Client: What chemical problem does this site on dihydrodipicolinate reductase from Pseudooceanicola marinus pose for a nanobody?

Consultant: Its strands and loops mix greasy side chains with charged ones, so a binder must cover nonpolar surface without burying charges unpaired. The structures and binding effects here may be plausible, but all are computed rather than measured.

Client: The target sequence is: MSLSHHTVPHGLCALACLAFLSPPAEASDTHTISNRNDFVALVAGAQLSALGVTMRIDGDGRIRGEMLGTGLSGRWHWRDDLFCRQLSWGDRRSKEECQTVTLISQTLRFTSDAGEGQSKDFWLRR

The starting nanobody, our first template, is: QVQLQESGGGLVQAGGSLRLSCAASGTISKIYVFGWYRQAPGKERELVAGITSGGGTGYADSVKSRFTISRDNAKNTVYLQMNSLKPEDTAVYYCAAAFKYSFNYDYWGQGTQVTVSS

Computed backbone of the complex, before any changes:
Amino acid sequence: MSLSHHTVPHGLCALACLAFLSPPAEASDTHTISNRNDFVALVAGAQLSALGVTMRIDGDGRIRGEMLGTGLSGRWHWRDDLFCRQLSWGDRRSKEECQTVTLISQTLRFTSDAGEGQSKDFWLRR
Amino acid sequence: QVQLQESGGGLVQAGGSLRLSCAASGTISKIYVFGWYRQAPGKERELVAGITSGGGTGYADSVKSRFTISRDNAKNTVYLQMNSLKPEDTAVYYCAAAFKYSFNYDYWGQGTQVTVSS
Repeated sequence: MSLSHHTVPHGLCALACLAFLSPPAEASDTHTISNRNDFVALVAGAQLSALGVTMRIDGDGRIRGEMLGTGLSGRWHWRDDLFCRQLSWGDRRSKEECQTVTLISQTLRFTSDAGEGQSKDFWLRR
Repeated sequence: QVQLQESGGGLVQAGGSLRLSCAASGTISKIYVFGWYRQAPGKERELVAGITSGGGTGYADSVKSRFTISRDNAKNTVYLQMNSLKPEDTAVYYCAAAFKYSFNYDYWGQGTQVTVSS
């Protein structure tokens, strides 16, 4: 219960059982992004960076960036509680995928198949 | 397929250095991106650093200037040089790899423990 930043100054024994209780896991800083407006507020003006990928997601439905030195572009829309997008790079084009979006500290996690599939993490850079 | 094996973890005092290695084997000619993740107890796994086949690199803000990712293509090995280590860097460190045009982390190592004591 109630373990804050540091132990308060009271008798040494009384705080032993409480001073080291971990806060709930960082899951308390985990936020599922469930609507379009919150998503746009989160990504507006940010660069998303991952393994070999950088991109920006604009509120007007555009995606812009690079993948392994190749130009990356795409379109997105929000459907229900899902981020649905299609990407293009070089001659290639992905299928539309609809993903759940979870903010974990400063990392944005997109999970395919409406949250049942694999995840891809991006650092949010402002 | 691809196997990734991390090594170089251990116990080190704060301010010290460690160099992690990730040796890749199997169908490695198709790997275009390597990354290092770490997971501290009770936390979600987080991306720490990445390197592309062309040599481009990226880092989490928390490790920028202290950690350096590099790649030796002749040895199919990726390195993470970790300097000025802090207790907050204590975690299991995982190597990950992706094929060109993949948006998923297709391959993962088993992890190596890094413990930084004060």

Numbering is sequential along each chain. What does S102→A/F103→L do in the binder's CDR3?

Consultant: The template has no reliable pose, so neither residue has known partners. The mutant is expected to make little difference. L103 rests against the target's M67 and A102 grazes its K120, apparently to no advantage. We keep the template.

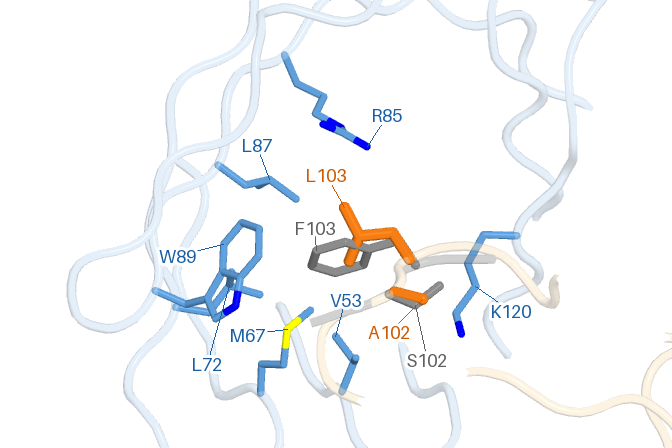
S102→A/F103→L near the target's M67 and K120, with old side chains gray, new ones orange and target residues blue. Only one of the repeated predictions is pictured each time, with dashes for its possible hydrogen bonds; the discussion ignores those that don't recur across predictions.

Client: What about Y59→R/Y101→F, in CDR2 and CDR3?

Consultant: Again, the old contacts are unknown. No real change is expected, and the template stays. The mutant's placement is just as uncertain, leaving no contacts to interpret.

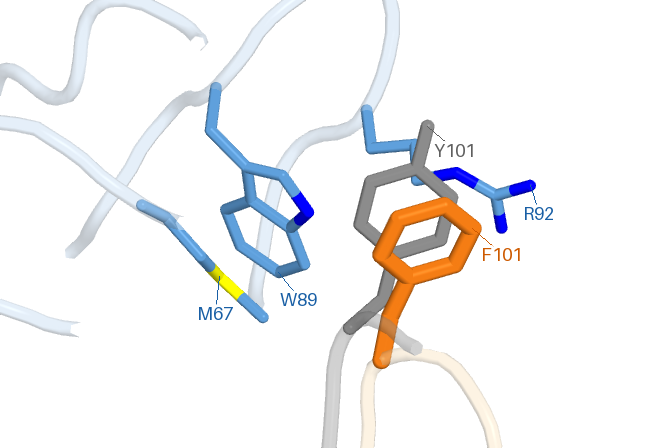
Y101→F with the target's M67, W89 and R92.

Client: And V33→G/Y105→K, in CDR1 and CDR3?

Consultant: Neither old residue can be placed against the target. This pair is expected to help, and it becomes the template. A pose emerges with G33 brushing the target's L51 and K105 its Q118. Such faint contacts explain little, though shedding bulk may let the loops settle.

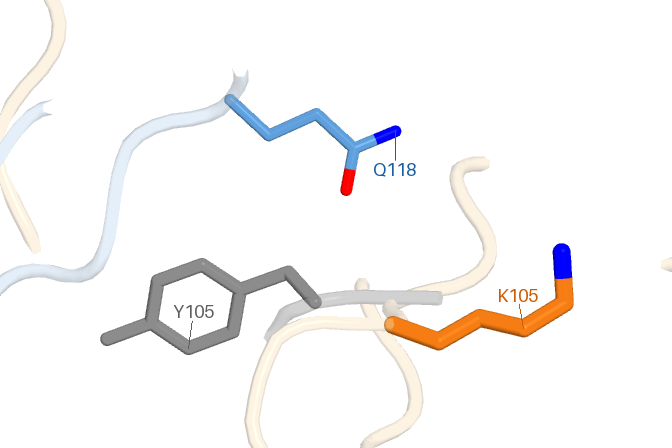
Y105→K beside the target's Q118, with the old binder laid onto the new pose.

Client: How does A98→T/D106→N fare in CDR3?

Consultant: A98 lightly touches the target's L51 and K120, and D106 forms a salt bridge with that lysine. The mutant is expected to hurt, so we drop it. The pose becomes unreliable, perhaps because asparagine lacks the charge or because branched threonine fits poorly.

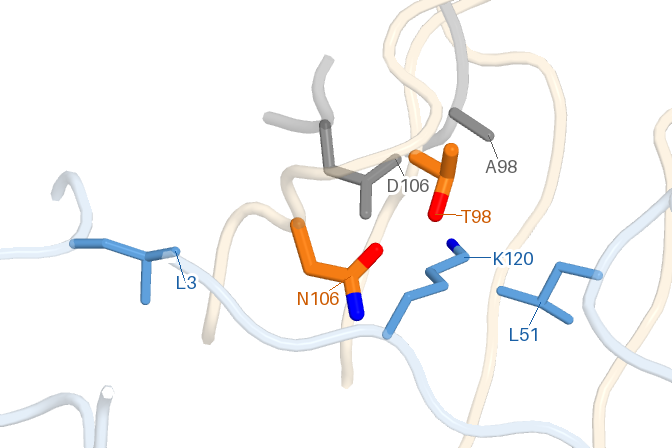
A98→T/D106→N with the target's L51 and K120.

Client: Suppose we make F34→M/A98→D?

Consultant: F34, in CDR1, skims the target's L51, while A98 skims L51 and K120. Together they are expected to hurt, and the template stands. Without a dependable pose, I cannot say which mutation is responsible.

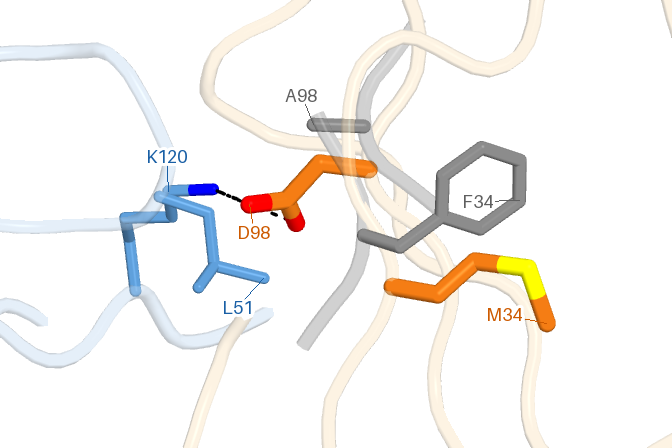
F34→M/A98→D near the target's L51 and K120.

Client: What happens with Y32→D/S53→R/F99→Y/Y101→D, across all three CDRs?

Consultant: Y32 lies against the target's L51, V53, M67 and L68. S53 grazes L68, F99 has no steady partner, and Y101 leans on R92. This combination is expected to hurt badly and is discarded. No credible pose survives. Putting a charge at 32, amid nonpolar residues, is one possible cause among several.

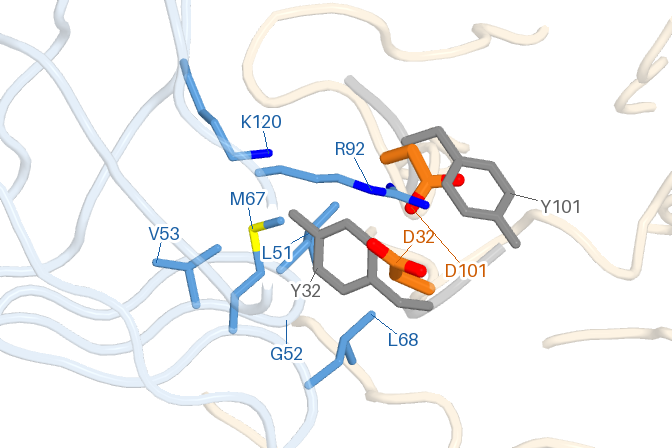
Y32→D/Y101→D with the target's L51, V53, M67, L68 and R92.

Client: And S53→R/Y59→W/A98→G/Y101→W?

Consultant: Y59 makes a backbone hydrogen bond to the target's R125. S53 is near L68, A98 near L51 and K120, and Y101 against R92. We expect these to hurt, so the template remains. The binder shifts: W101 covers the target's M67, W89 and R92, but W59 only brushes W123 and R125, and neither R53 nor G98 holds a contact. The larger ring's gains may not repay losses elsewhere, including the binder's F103 leaving the target's L87.

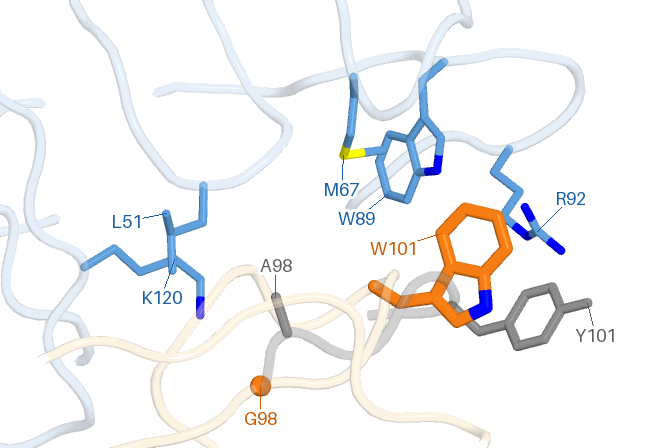
Y101→W/A98→G with the target's L51, M67, W89, R92 and K120.

Client: Does S53→V/A98→L change anything?

Consultant: The serine just reaches the target's L68, and the alanine its L51 and K120. The mutant is expected to hurt and is set aside. Its pose is uncertain, which suggests that a nearby leucine is not reason enough to add greasy bulk.

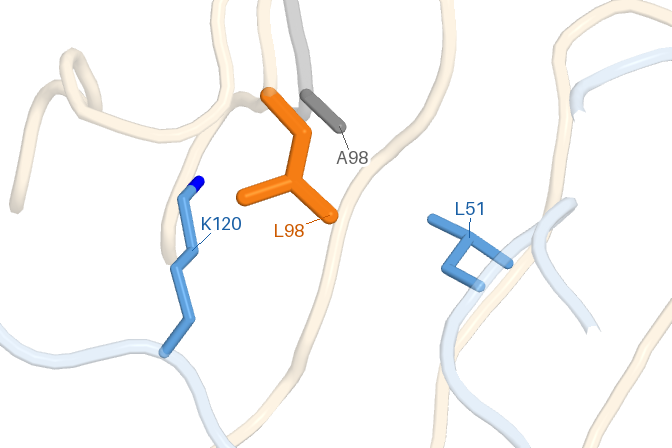
A98→L beside the target's L51 and K120.

Client: What of G33→E/N104→L?

Consultant: G33 sits at the edge of the target's L51, and N104, in CDR3, hydrogen-bonds to its E97. Here the mutations are expected to hurt severely, and neither is kept. The binder has no settled placement. Glutamate may crowd L51, while leucine cannot hydrogen-bond through its side chain.

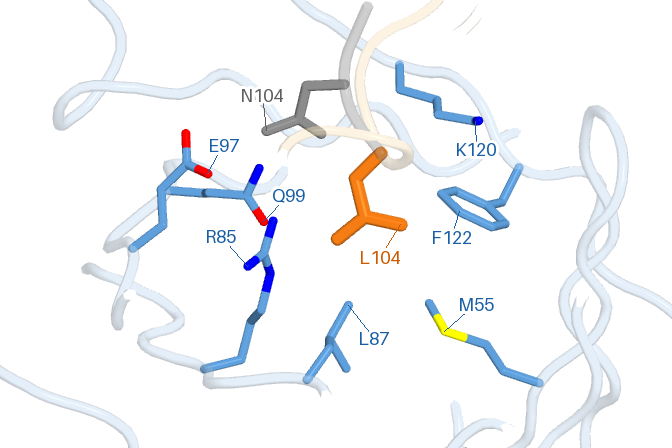
N104→L among the target's R85, E97 and Q99.

Client: How about Y32→A/F34→M/G58→N/N104→D?

Consultant: Y32 covers the target's L51, V53, M67 and L68, and F34 grazes L51. G58, in CDR2, grazes W123, and N104 bonds to E97. The set is expected to help, giving a new template. D104 forms a salt bridge with the target's R85, despite the like charge of E97 nearby, and N58 rests on W123. A32 retains L68, and M34 still skims L51. The charge pair and fuller tryptophan contact plausibly contribute, but their shares cannot be separated.

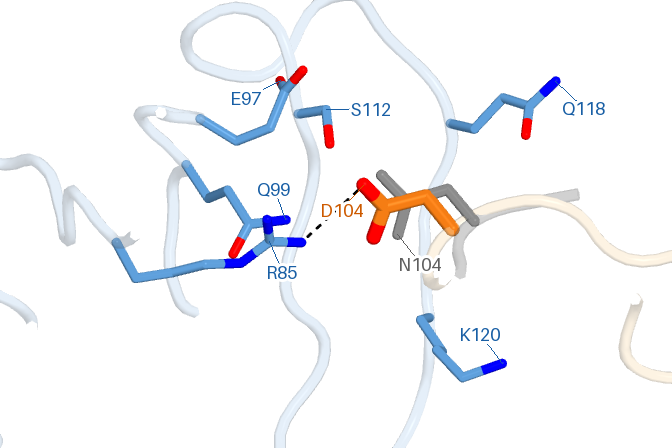
N104→D with the target's R85, E97 and Q99.

Client: What does T52→I/S53→A do in CDR2?

Consultant: T52 lightly contacts the target's G52, and S53 its L68. Replacing both is expected to hurt, so they stay. I52 gains nothing, A53 has no steady partner, and the binder's K100 loses a backbone hydrogen bond to the target's W89. The two hydroxyls may support the loop arrangement.

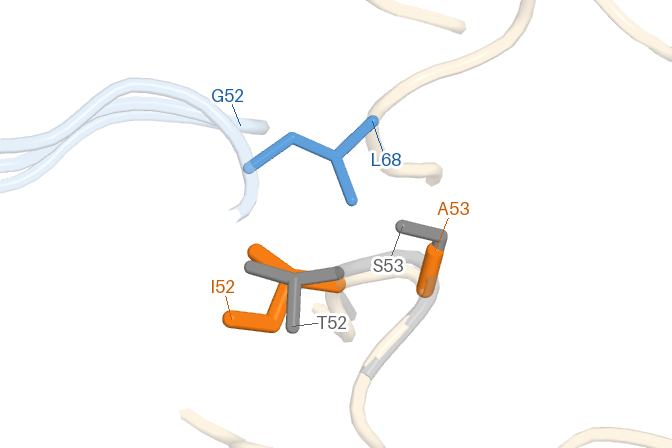
T52→I/S53→A near the target's G52 and L68.

Client: And A98→D alone, on this template?

Consultant: A98 now sits against the target's L51. The mutation is expected to help, and we carry it forward. D98 keeps that contact, hydrogen-bonds to the backbone of the target's G52 and forms a salt bridge with K120. A short carboxylate seems well suited to reaching both. D98 and M34 were expected to hurt on the earlier template, so the benefit probably depends on the intervening mutations at 32, 58 or 104.

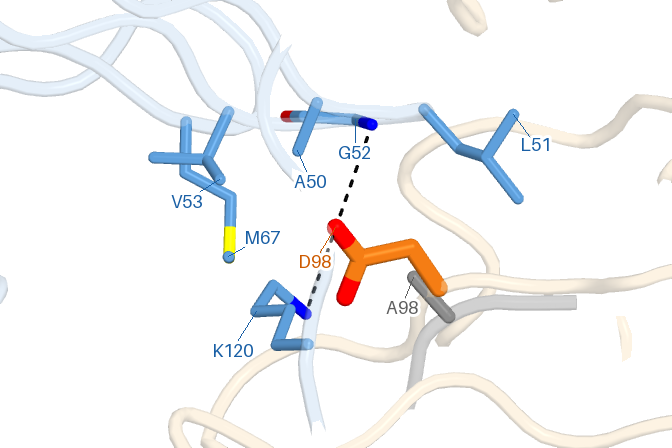
A98→D with the target's L51, G52 and K120.

Client: What is the prediction for G50→V/Y101→G?

Consultant: G50, in CDR2, skims the target's L51 and W123, while Y101 lies along W89 and R92. This mutant is expected to hurt a great deal and is dropped. V50 presses against L51 and W123, but the binder's L47 loses L51, and its A32 loses G52 and M67. G101 only brushes M67, W89 and R92. Valine may wedge the surfaces apart, and glycine may leave CDR3 too loose.

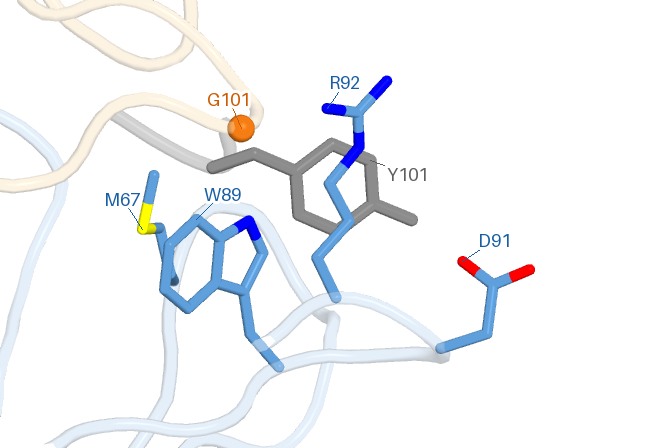
Y101→G with the target's M67, W89 and R92.

Client: And F103→I/D106→V in CDR3?

Consultant: F103 contacts the target's L72, L87, W89 and S94, and D106 has its salt bridge with K120. The pair is expected to help and joins the template. I103 nestles among the target's V53, M55, L87 and F122 and makes a backbone hydrogen bond to K120, while V106 rests against that lysine. D98 gains a hydrogen bond to the target's L51 backbone, and D104 one to Q99. Isoleucine may seat the loop better, and with D98 available to pair with K120, the charge at 106 may now be dispensable.

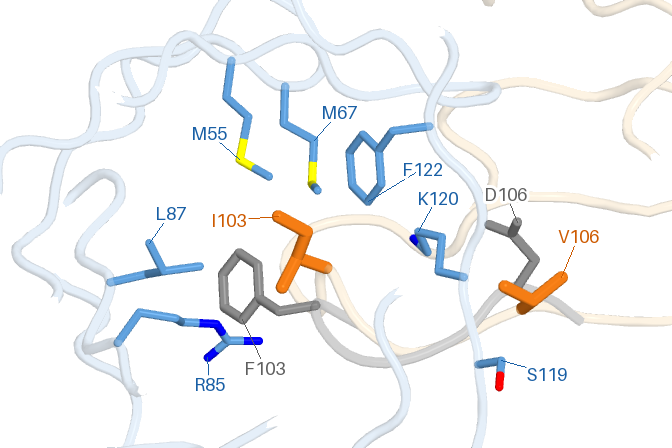
F103→I/D106→V with the target's M55, L87, K120 and F122.

Client: How does F99→S/Y101→D come out?

Consultant: F99 hardly reaches the target's M67, and Y101 leans on R92. These are expected to help too, so the template takes both. D101 stays against R92 and adds a salt bridge, while S99 still grazes M67. Charge pairing is a likely reason, though losing an underused ring could contribute. The earlier mutant containing D101 had a different template and different accompanying mutations.

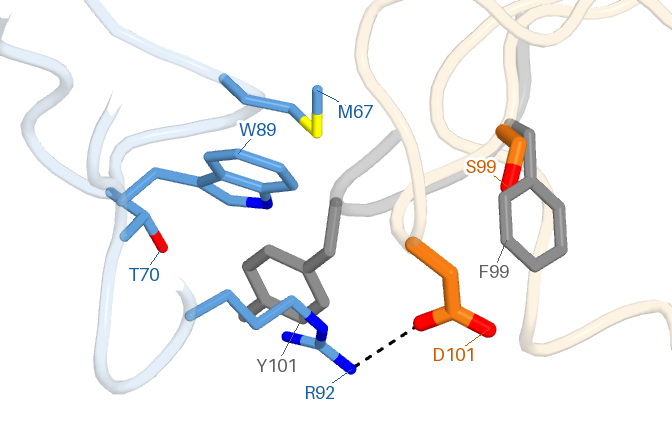
F99→S/Y101→D with the target's M67 and R92.

Client: What about S102→M?

Consultant: S102 makes glancing contact with the target's W89 and K120. The effect is expected to be negligible, and serine stays. Methionine finds no steady partner, so its extra length seems unused. The binder's I103 slips from the target's M67 and L72 at no evident cost.

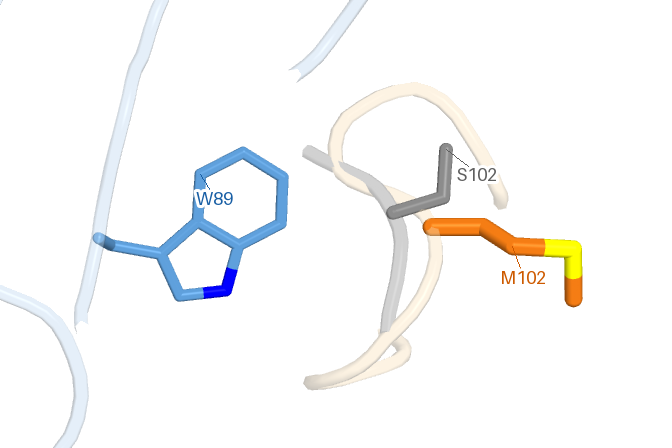
S102→M beside the target's W89.

Client: And D98→F/I103→L?

Consultant: D98 bonds to the backbone of the target's L51 and G52 and pairs with K120. I103 now contacts M67, L72, L87 and W89, with a backbone hydrogen bond to K120. The mutant is expected to hurt greatly, and we leave it. F98 touches L51 and K120 but loses the hydrogen bonds and salt bridge. L103 keeps its backbone bond and trades L72 and W89 for V53. The lost polar bonds at 98 are the likelier cause, though leucine may share the blame.

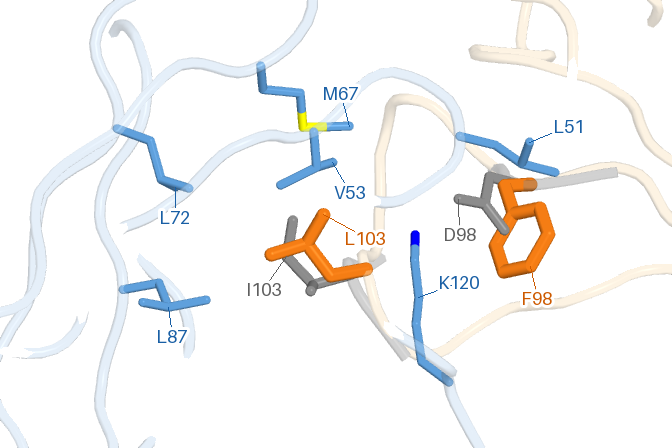
D98→F/I103→L with the target's L51, M67, L87 and K120, the old binder laid onto the new pose.

Client: Which design is best overall?

Consultant: The template that took F99→S/Y101→D. It is predicted to bind far better than the start, with a confidently modelled interface.

Its sequence is: QVQLQESGGGLVQAGGSLRLSCAASGTISKIAGMGWYRQAPGKERELVAGITSGGGTNYADSVKSRFTISRDNAKNTVYLQMNSLKPEDTAVYYCAADSKDSIDKVYWGQGTQVTVSS

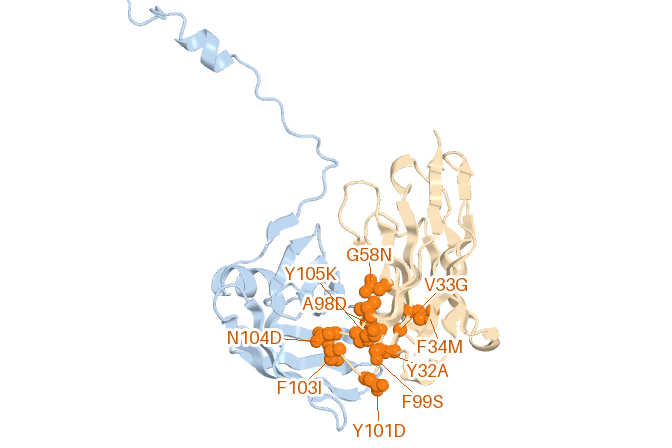
The final complex, with the target pale blue, the binder pale orange and side chains that differ from the start as orange spheres.

Client: So what does this target want from a binder?

Consultant: The predictions favor a CDR3 with short acidic side chains around a nonpolar anchor. The binder's D98 meets the target's K120 and the L51 and G52 backbone, D101 meets R92, and D104 meets R85 and Q99. I103 fills the patch formed by M67, L72, L87 and W89, while K100 lies along M67 and L68 and V106 against K120. Only D98 has its benefit shown in isolation.

In CDR2, the binder's N58 and Y59 engage the target's W123 and R125. Its framework contributes too, with Y37 bonding to the target's D121, E44 pairing with R109, and L47 covering L51 and W123.

The predictions also favor small residues at binder positions 32, 33 and 50, and keeping T52 and S53. They weigh against acids at 32 or 33 and greasy bulk at 98 or 104, although that evidence comes from combined mutations. Even the favored aspartates at 98 and 101 seem to pay off only once their surroundings suit them.